How does a small helical protein grip a surface where aromatic and oily side chains lie among acidic ones? It has to cover the nonpolar groups closely while leaving the charges a partner or access to water. Here the surface belongs to a DUF4440 domain-containing protein from Neisseria, and the binder is a 67-residue minibinder. All structures and binding effects described are computed, and none is measured.

The target sequence is: MKSALYTLLLSAVFIPLNVHAAPADDEALKQLATVFHNARATGNAKSFADAAYISPEYCTSTQSLEECRTSMAEYLALGWENPNDRWKKNFTVQRIEYGNKKNQAVIHTTTTSVNGQPLIVRWKAIKIDGKWLSDNLGVEVDDAP

The starting binder is: SIKEKKRKLYKLLQKLAKKFPDKDDFPPFSEDFGAKFFADIMEQIKNTDDPEEVLEEALEFFEELLE

A model of the two together, with the target as the first chain:
């Protein structure tokens, strides 16, 4: 009898802290977007790959995780080494969209190519062991109107 | 050269990702498409004595998919 009453009282005291976003998650995701945009603006594919979670299905069956990360960095470098394919340093976080799973988010940003083309960029992020990382190479880039 | 063929492969995979976007996931991410194929090709290169031929065959395959 008395233990059931304590259970109800403890449940009634619990305060839901947020709806879909905590301030710490917003700040971490804005910082992650800064890492990504700085990597793209400077052509530093390794700094992007180091901030990525690589799921095993994106690696070959014979690669170690480290070999797979190196392959990701090499792939990105093939495009990012060209100064004409880089982005300007300045960018804006437009919004952060959290997924159905609490460990998923999309960071919506805007920036400009070095040639002046406005870009809309969506970064897929995943939270692993309390840390937000890129979800593989989860990036999509569109020309802005 | 090998580096030049890798650069051609990168550009080709980028074009293919735009032609065949993955729209099942939230949100769609075209860079993963290219990176997965590139990793497979780099693995094939590690297991061959003619890496330039592996790259040339990959380029021919993906160029036909753009048709």
């Amino acid at each position: 009898m008395k233990s059931a009453l304590y259970t109800l009282l403890l449940s009634a005291v619990f305060i839901p802290l947020n709806v879909h976003a905590a301030p710490a998650d917003d700040e971490a995701l804005k910082q992650l977007a800064t890492v990504f945009h700085n990597a793209r603006a400077t052509g530093n594919a390794k700094s992007f790959a180091d901030a990525a979670y690589i799921s095993p299905e994106y690696c070959t069956s014979t690669q170690s995780l480290e070999e797979c990360r190196t392959s990701m960095a090499e792939y990105l470098a093939l495009g990012w080494e060209n100064p004409n394919d880089r982005w300007k340093k300045n960018f804006t976080v437009q919004r952060i969209e959290y997924g159905n799973k609490k460990n998923q988010a999309v960071i919506h940003t805007t920036t400009t190519s070095v040639n002046g083309q406005p870009l809309i960029v969506r970064w897929k992020a995943i939270k692993i062991d309390g840390k937000w990382l890129s979800d593989n190479l989860g990036v999509e880039v569109d020309d802005a109107p | 050269s090998i580096k030049e063929k890798k650069r051609k492969l990168y550009k080709l995979l980028q074009k293919l990702a735009k032609k065949f976007p993955d729209k099942d996931d939230f949100p769609p991410f075209s860079e993963d498409f290219g990176a997965k194929f590139f990793a497979d090709i780099m693995e094939q290169i590690k297991n061959t004595d003619d890496p330039e031929e592996v790259l040339e065959e990959a380029l021919e395959f993906f160029e036909e998919l753009l048709e």

Each candidate makes its substitutions in the best design so far and is compared with that design.

Do K6->R and Q14->H together leave the target bound more firmly? No, the prediction is much less firmly. In the binder's first helix, K6 forms a salt bridge with target E74 and rests against L78, while Q14 hydrogen-bonds to target Y75. The candidate cannot be placed reliably on the target, so its contacts are unknown and neither substitution can be singled out.

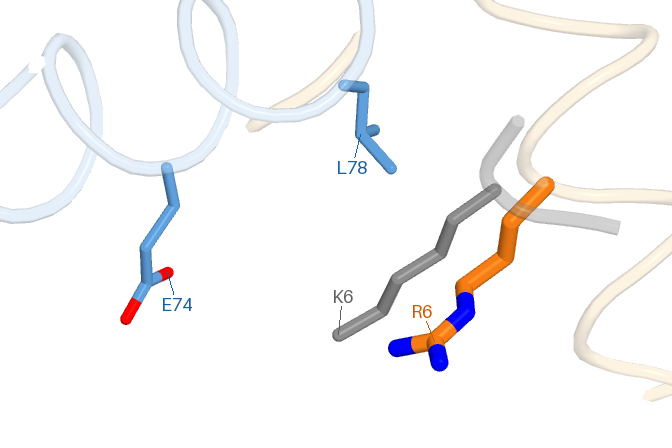
K6->R near target E74 and L78, with the old side chain in gray, the new one in orange and target residues in blue. In every panel, a dashed line is a polar contact in that particular model; the description keeps to bonds found in a majority of the models.

After Y10->F and E43->S, how well does the binder bind? Probably about as well as before, by prediction. F10, in the first helix, covers target Y75, L78 and G79 just as the tyrosine does, which suggests the hydroxyl is dispensable. In the second helix, S43 keeps the glutamate's hydrogen bond to target T62 and touches Q63 instead of T60. Neither substitution is kept.

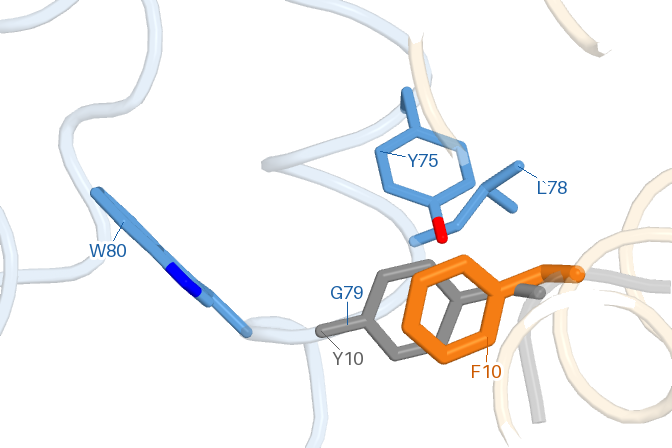
Y10->F with target Y75, L78, G79 and W80.

How is binding affected by A35->D? Negatively, and the predicted loss is large. A35, in the binder's second helix, sits against the ring of target Y75. No dependable bound structure emerges with aspartate, plausibly because a carboxylate in this nonpolar spot would give up water without gaining a partner.

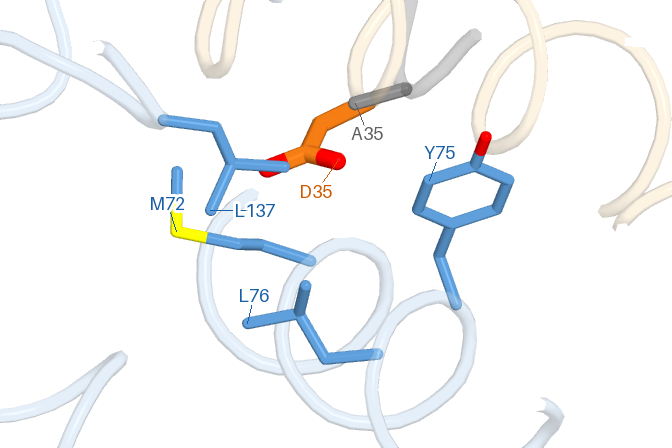
A35->D, laid onto the earlier design's pose, with target M72, Y75, L76 and L137.

Could F38->Y weaken the interaction? That is unlikely, as it is predicted to strengthen it. In the second helix, the binder's F38 lies against target E74, Y75 and L78. Tyrosine keeps those contacts and adds a hydrogen bond to E74, and binder D32 gains one to target Y58. A ring tipped with a hydroxyl seems to suit a place where nonpolar surface meets an acid. This candidate becomes the best design so far.

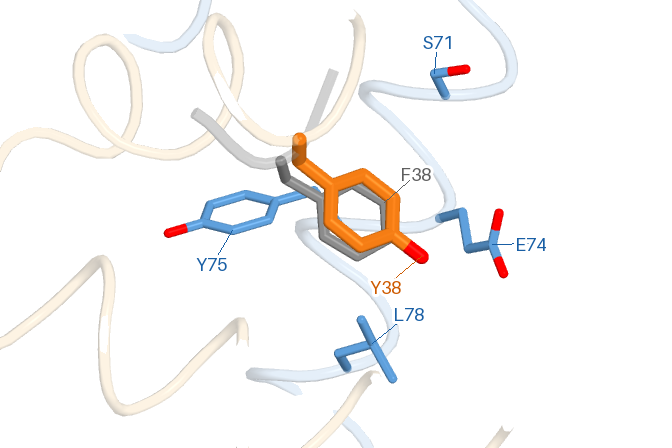
F38->Y with target S71, E74, Y75 and L78.

What happens to affinity when E31->M and K46->Y are introduced? Predicted affinity falls sharply. Both positions are in the binder's second helix, where E31 lies along target L76, L137 and V139, and K46 forms a salt bridge with target E67. Neither replacement holds a consistent contact. Losing the charge pair may matter, but the two effects cannot be separated.

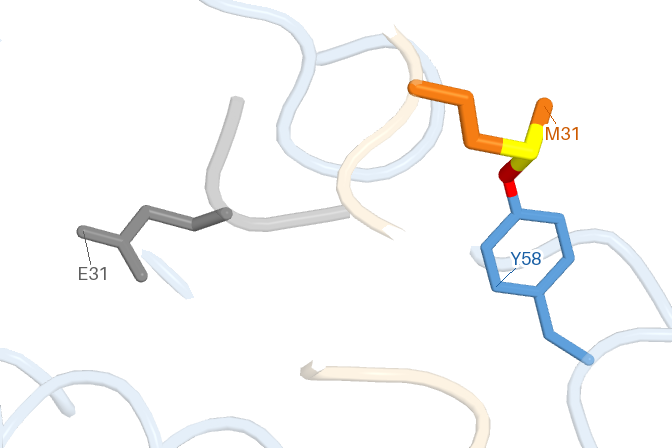
E31->M with target Y58, the old binder laid onto the new pose.

Does E43->A give a firmer hold on the target? Yes, the modelled hold is firmer. The binder's E43 hydrogen-bonds to target T62, but it also sits close to the like charge of target E67. Alanine only grazes the target's T60, T62 and Q63, and binder D32 loses its bond to target Y58. Relief of repulsion may outweigh these losses, though that is uncertain, since serine also removes the charge and brings no gain when paired with Y10->F. E43->A is carried forward.

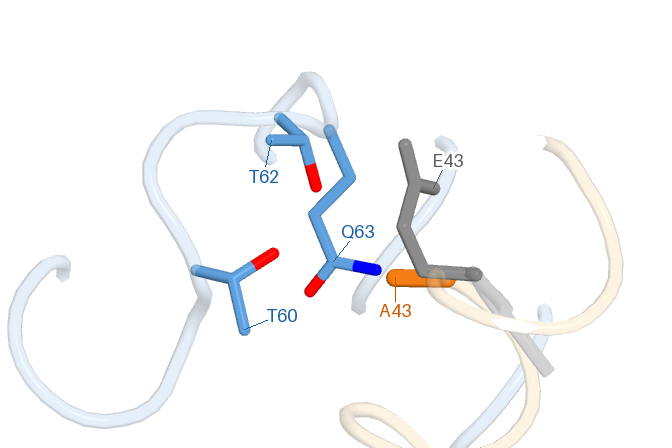
E43->A with target T60, T62 and Q63.

With G34->I in place, how well does the binder bind? It is expected to bind far less well. G34, in the second helix, just brushes target Y75, whereas isoleucine presses against it. Binder E31 and D32 gain contacts, but binder K6, L13 and F29 lose theirs with target L78, Y75 and K124, respectively. The branched side chain may need more room than there is, shifting the binder.

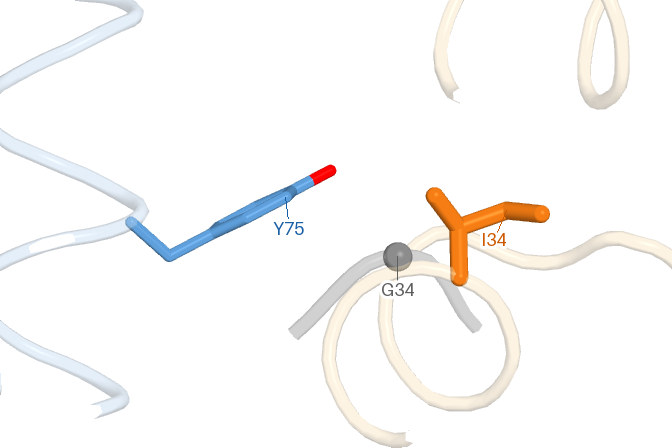
G34->I with target Y75.

How does Y10->H affect binding? In the prediction it hardly does. Histidine covers the same target residues, Y75, L78 and G79, and adds hydrogen bonds to the backbone of Y75 and G79. Meanwhile binder K6 leaves target L78, and binder F29 leaves target K124. A smaller, more polar ring apparently serves as well, and the design keeps Y10.

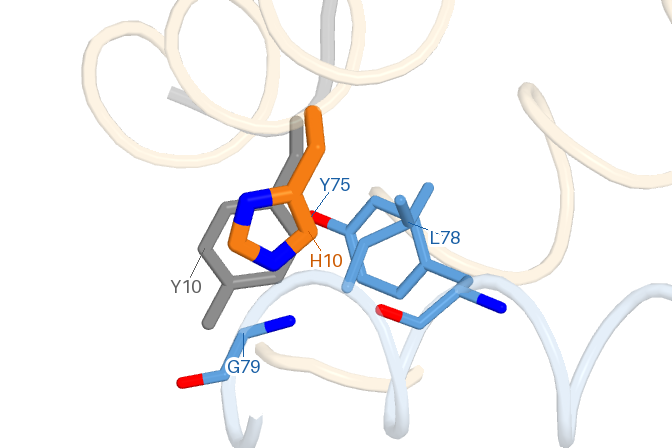
Y10->H with target Y75, L78 and G79.

Could Y10->H combined with A39->I weaken the interaction? Probably not, as predicted strength stays similar. H10 again covers the tyrosine's patch and bonds to the backbone of target G79. In the second helix, A39 makes a backbone hydrogen bond to target Q63, while I39 instead reaches target Y58, C68, S71 and M72. Binder A35 and Y38 lose touch with M72 and S71, respectively, so the isoleucine may largely be taking over its neighbours' surface. The pair is not kept.

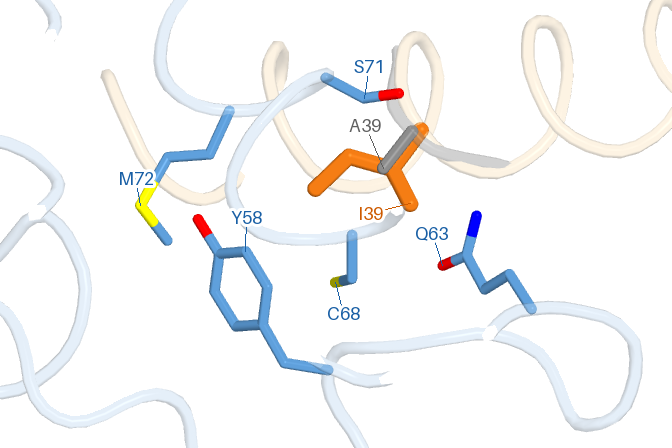
A39->I with target Y58, Q63, C68, S71 and M72.

What happens to affinity with A35->L and D40->A? Computed affinity falls. Leucine keeps the alanine's contacts with target M72 and Y75 and extends to L137, while A40, further along the second helix, nearly lets go of target T60. Binder L13, D32 and Y38 lose contacts with target Y75, L137 and S71, respectively. Crowding at position 35 is a reasonable guess, but D40->A could contribute too.

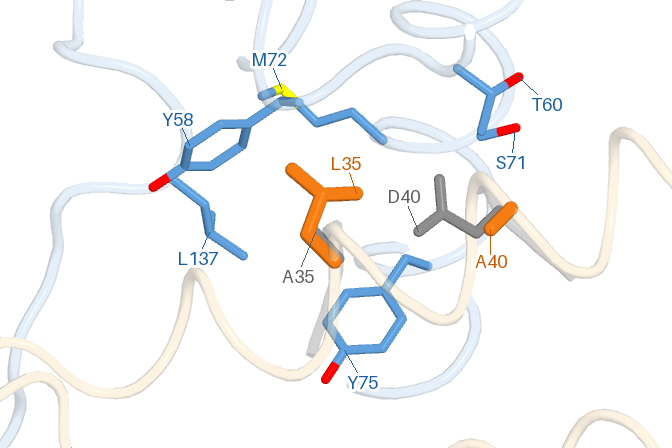
A35->L and D40->A with target Y58, T60, S71, M72, Y75 and L137.

Is the target held more firmly after L13->Y? No, it is predicted to be held less firmly. L13, in the binder's first helix, leans on target Y75, which the larger tyrosine scarcely reaches. Binder F29 also loses target K124, G138 and V139. The rigid ring may fit poorly and disturb the loop carrying F29.

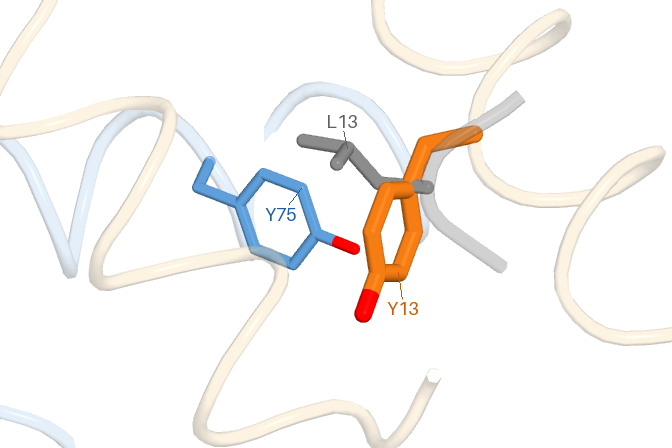
L13->Y with target Y75.

After F29->D and K36->I, how well does the binder bind? Better than before, according to the model. F29, in the binder's loop, spreads across target R122, K124, G138, V139 and E140. Aspartate keeps only the E140 contact but hydrogen-bonds to the backbone of V141, despite the nearby negative charge of D142, and binder P27 now meets E140 too. In the second helix, I36 replaces lysine against target Y58, offering that ring a fully nonpolar neighbour. Either substitution could drive the gain, and both are carried forward.

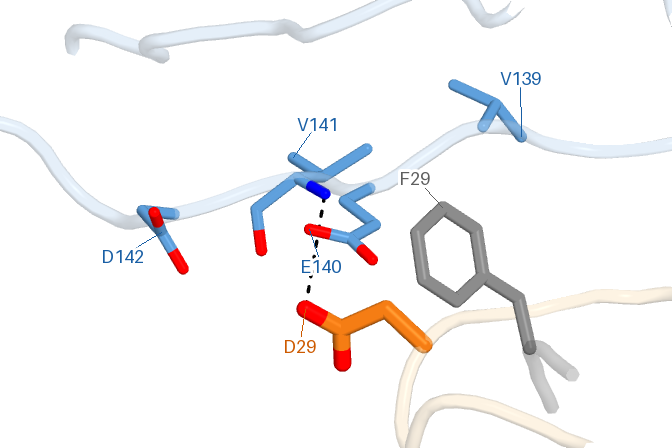
F29->D with target V139, E140, V141 and D142, the old binder laid onto the new pose.

How is binding affected by Y10->L? The predicted effect is strongly negative. Leucine still touches target Y75, L78 and G79, but the rest of the first helix loosens: K6 loses target L78, R7 no longer rests against target E81, and Q14 loses its hydrogen bond to target Y75. Since phenylalanine and histidine are tolerated, a flat ring seems to matter more here than hydrophobicity alone.

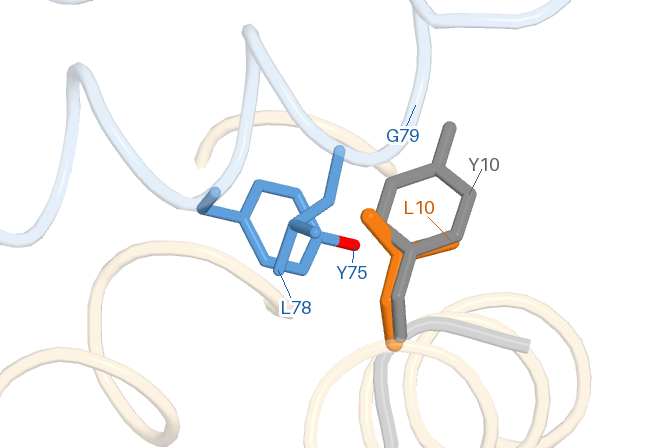
Y10->L with target Y75, L78 and G79.

Could E31->P weaken the interaction? Yes, the prediction is that it does. The binder's E31 lies against target L76 and L137, and proline makes no lasting contact. Binder D29 gains a salt bridge with target K124, but binder K6, R7 and P27 each lose a contact. Proline may be too short or may alter the start of the second helix. Length is unlikely to be the only requirement, since the longer methionine also loses contact when paired with K46->Y.

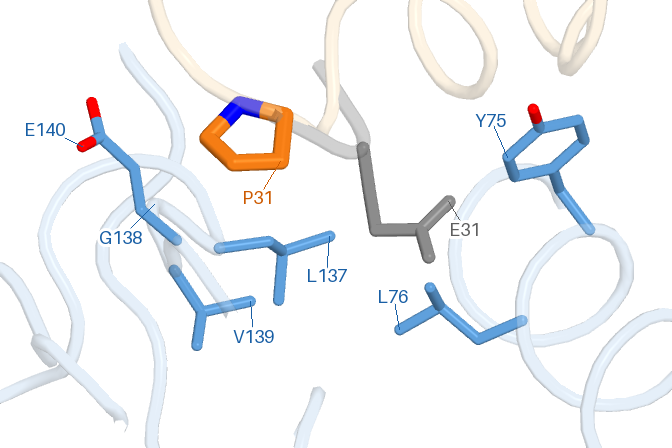
E31->P with target Y75, L76, L137, G138, V139 and E140.

What happens to affinity when Y38->K is introduced? Predicted affinity drops steeply. The binder's Y38 covers target S71, E74, Y75 and L78 and hydrogen-bonds to E74. Lysine could in principle pair with that acid, yet the candidate yields no trustworthy complex. The broad ring that tyrosine shares with phenylalanine is probably what this position needs.

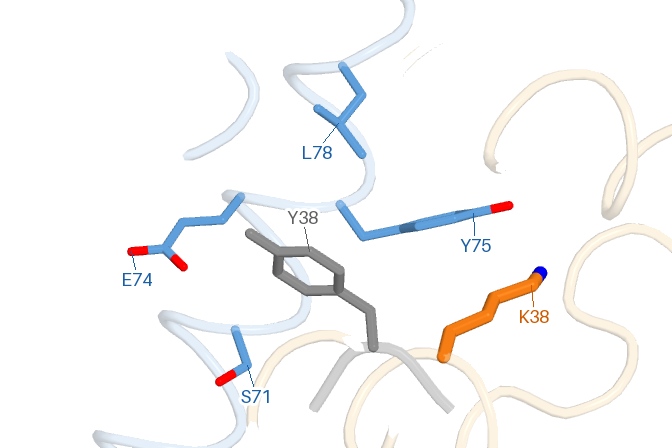
Y38->K with target S71, E74, Y75 and L78.

Does N47->D leave the target bound more firmly? No, just as firmly in the model. N47, in the binder's second helix, only skims target T62. Aspartate has no regular contact, though binder K46 gains a hydrogen bond to the backbone of T62. The position appears too peripheral for the added charge to matter, and N47 stays.

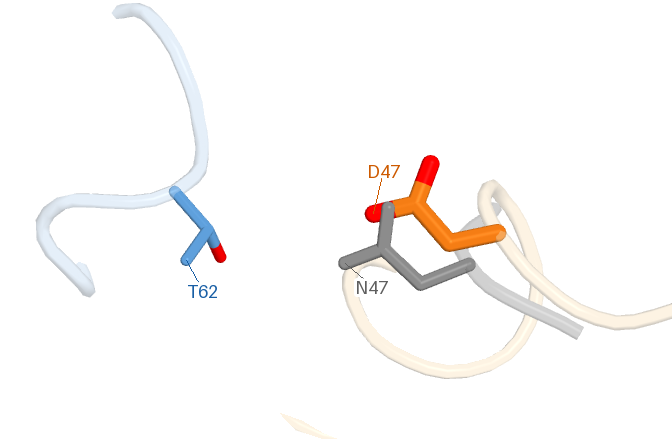
N47->D with target T62.

After D40->E, how well does the binder bind? It is expected to bind about as well as before. In the second helix, a faint contact with target T60 becomes an equally faint one with Q63, and binder R7 stops resting against target E81. Lengthening an acid at the rim seems to offer little, so D40 stays.

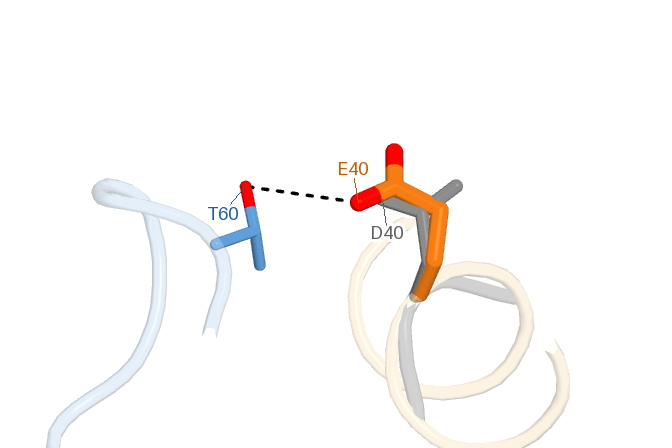
D40->E with target T60.

The best design overall carries F29->D, K36->I, F38->Y and E43->A. It is predicted to bind far better than the starting binder, and its modelled interface is confident.

Its sequence is: SIKEKKRKLYKLLQKLAKKFPDKDDFPPDSEDFGAIFYADIMAQIKNTDDPEEVLEEALEFFEELLE

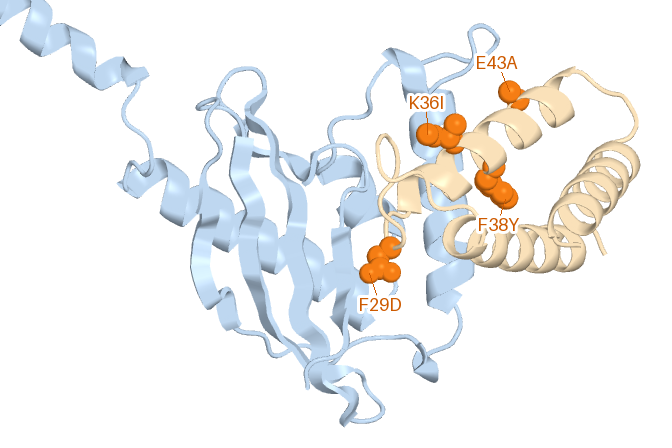
The whole final complex, with the target in pale blue, the binder in pale orange and the side chains that differ from the start as orange spheres.

What, then, does this target want from a binder? The predictions favor close coverage of target Y75 and L78, with a flat ring at binder position 10 and a tyrosine at 38 that also bonds to target E74. Around Y75, they favor glycine at binder position 34, alanine at 35 and leucine at 13, with Q14 supplying a hydrogen bond. The favored design meets the target's acids E74, E81 and E67 with K6, R7 and K46, respectively, and has alanine at 43 in place of an acid near E67. Its E31 and D32 lie against target L137, while D29 and I36, supported only as a pair, engage the target's V141 backbone and Y58.

The predictions argue against leucine at binder position 10, lysine at 38, tyrosine at 13, proline at 31, isoleucine at 34, and charge or possibly bulk at 35. Positions 40 and 47 seem to offer little, and extra contacts at one position appear unhelpful when they cost contacts elsewhere.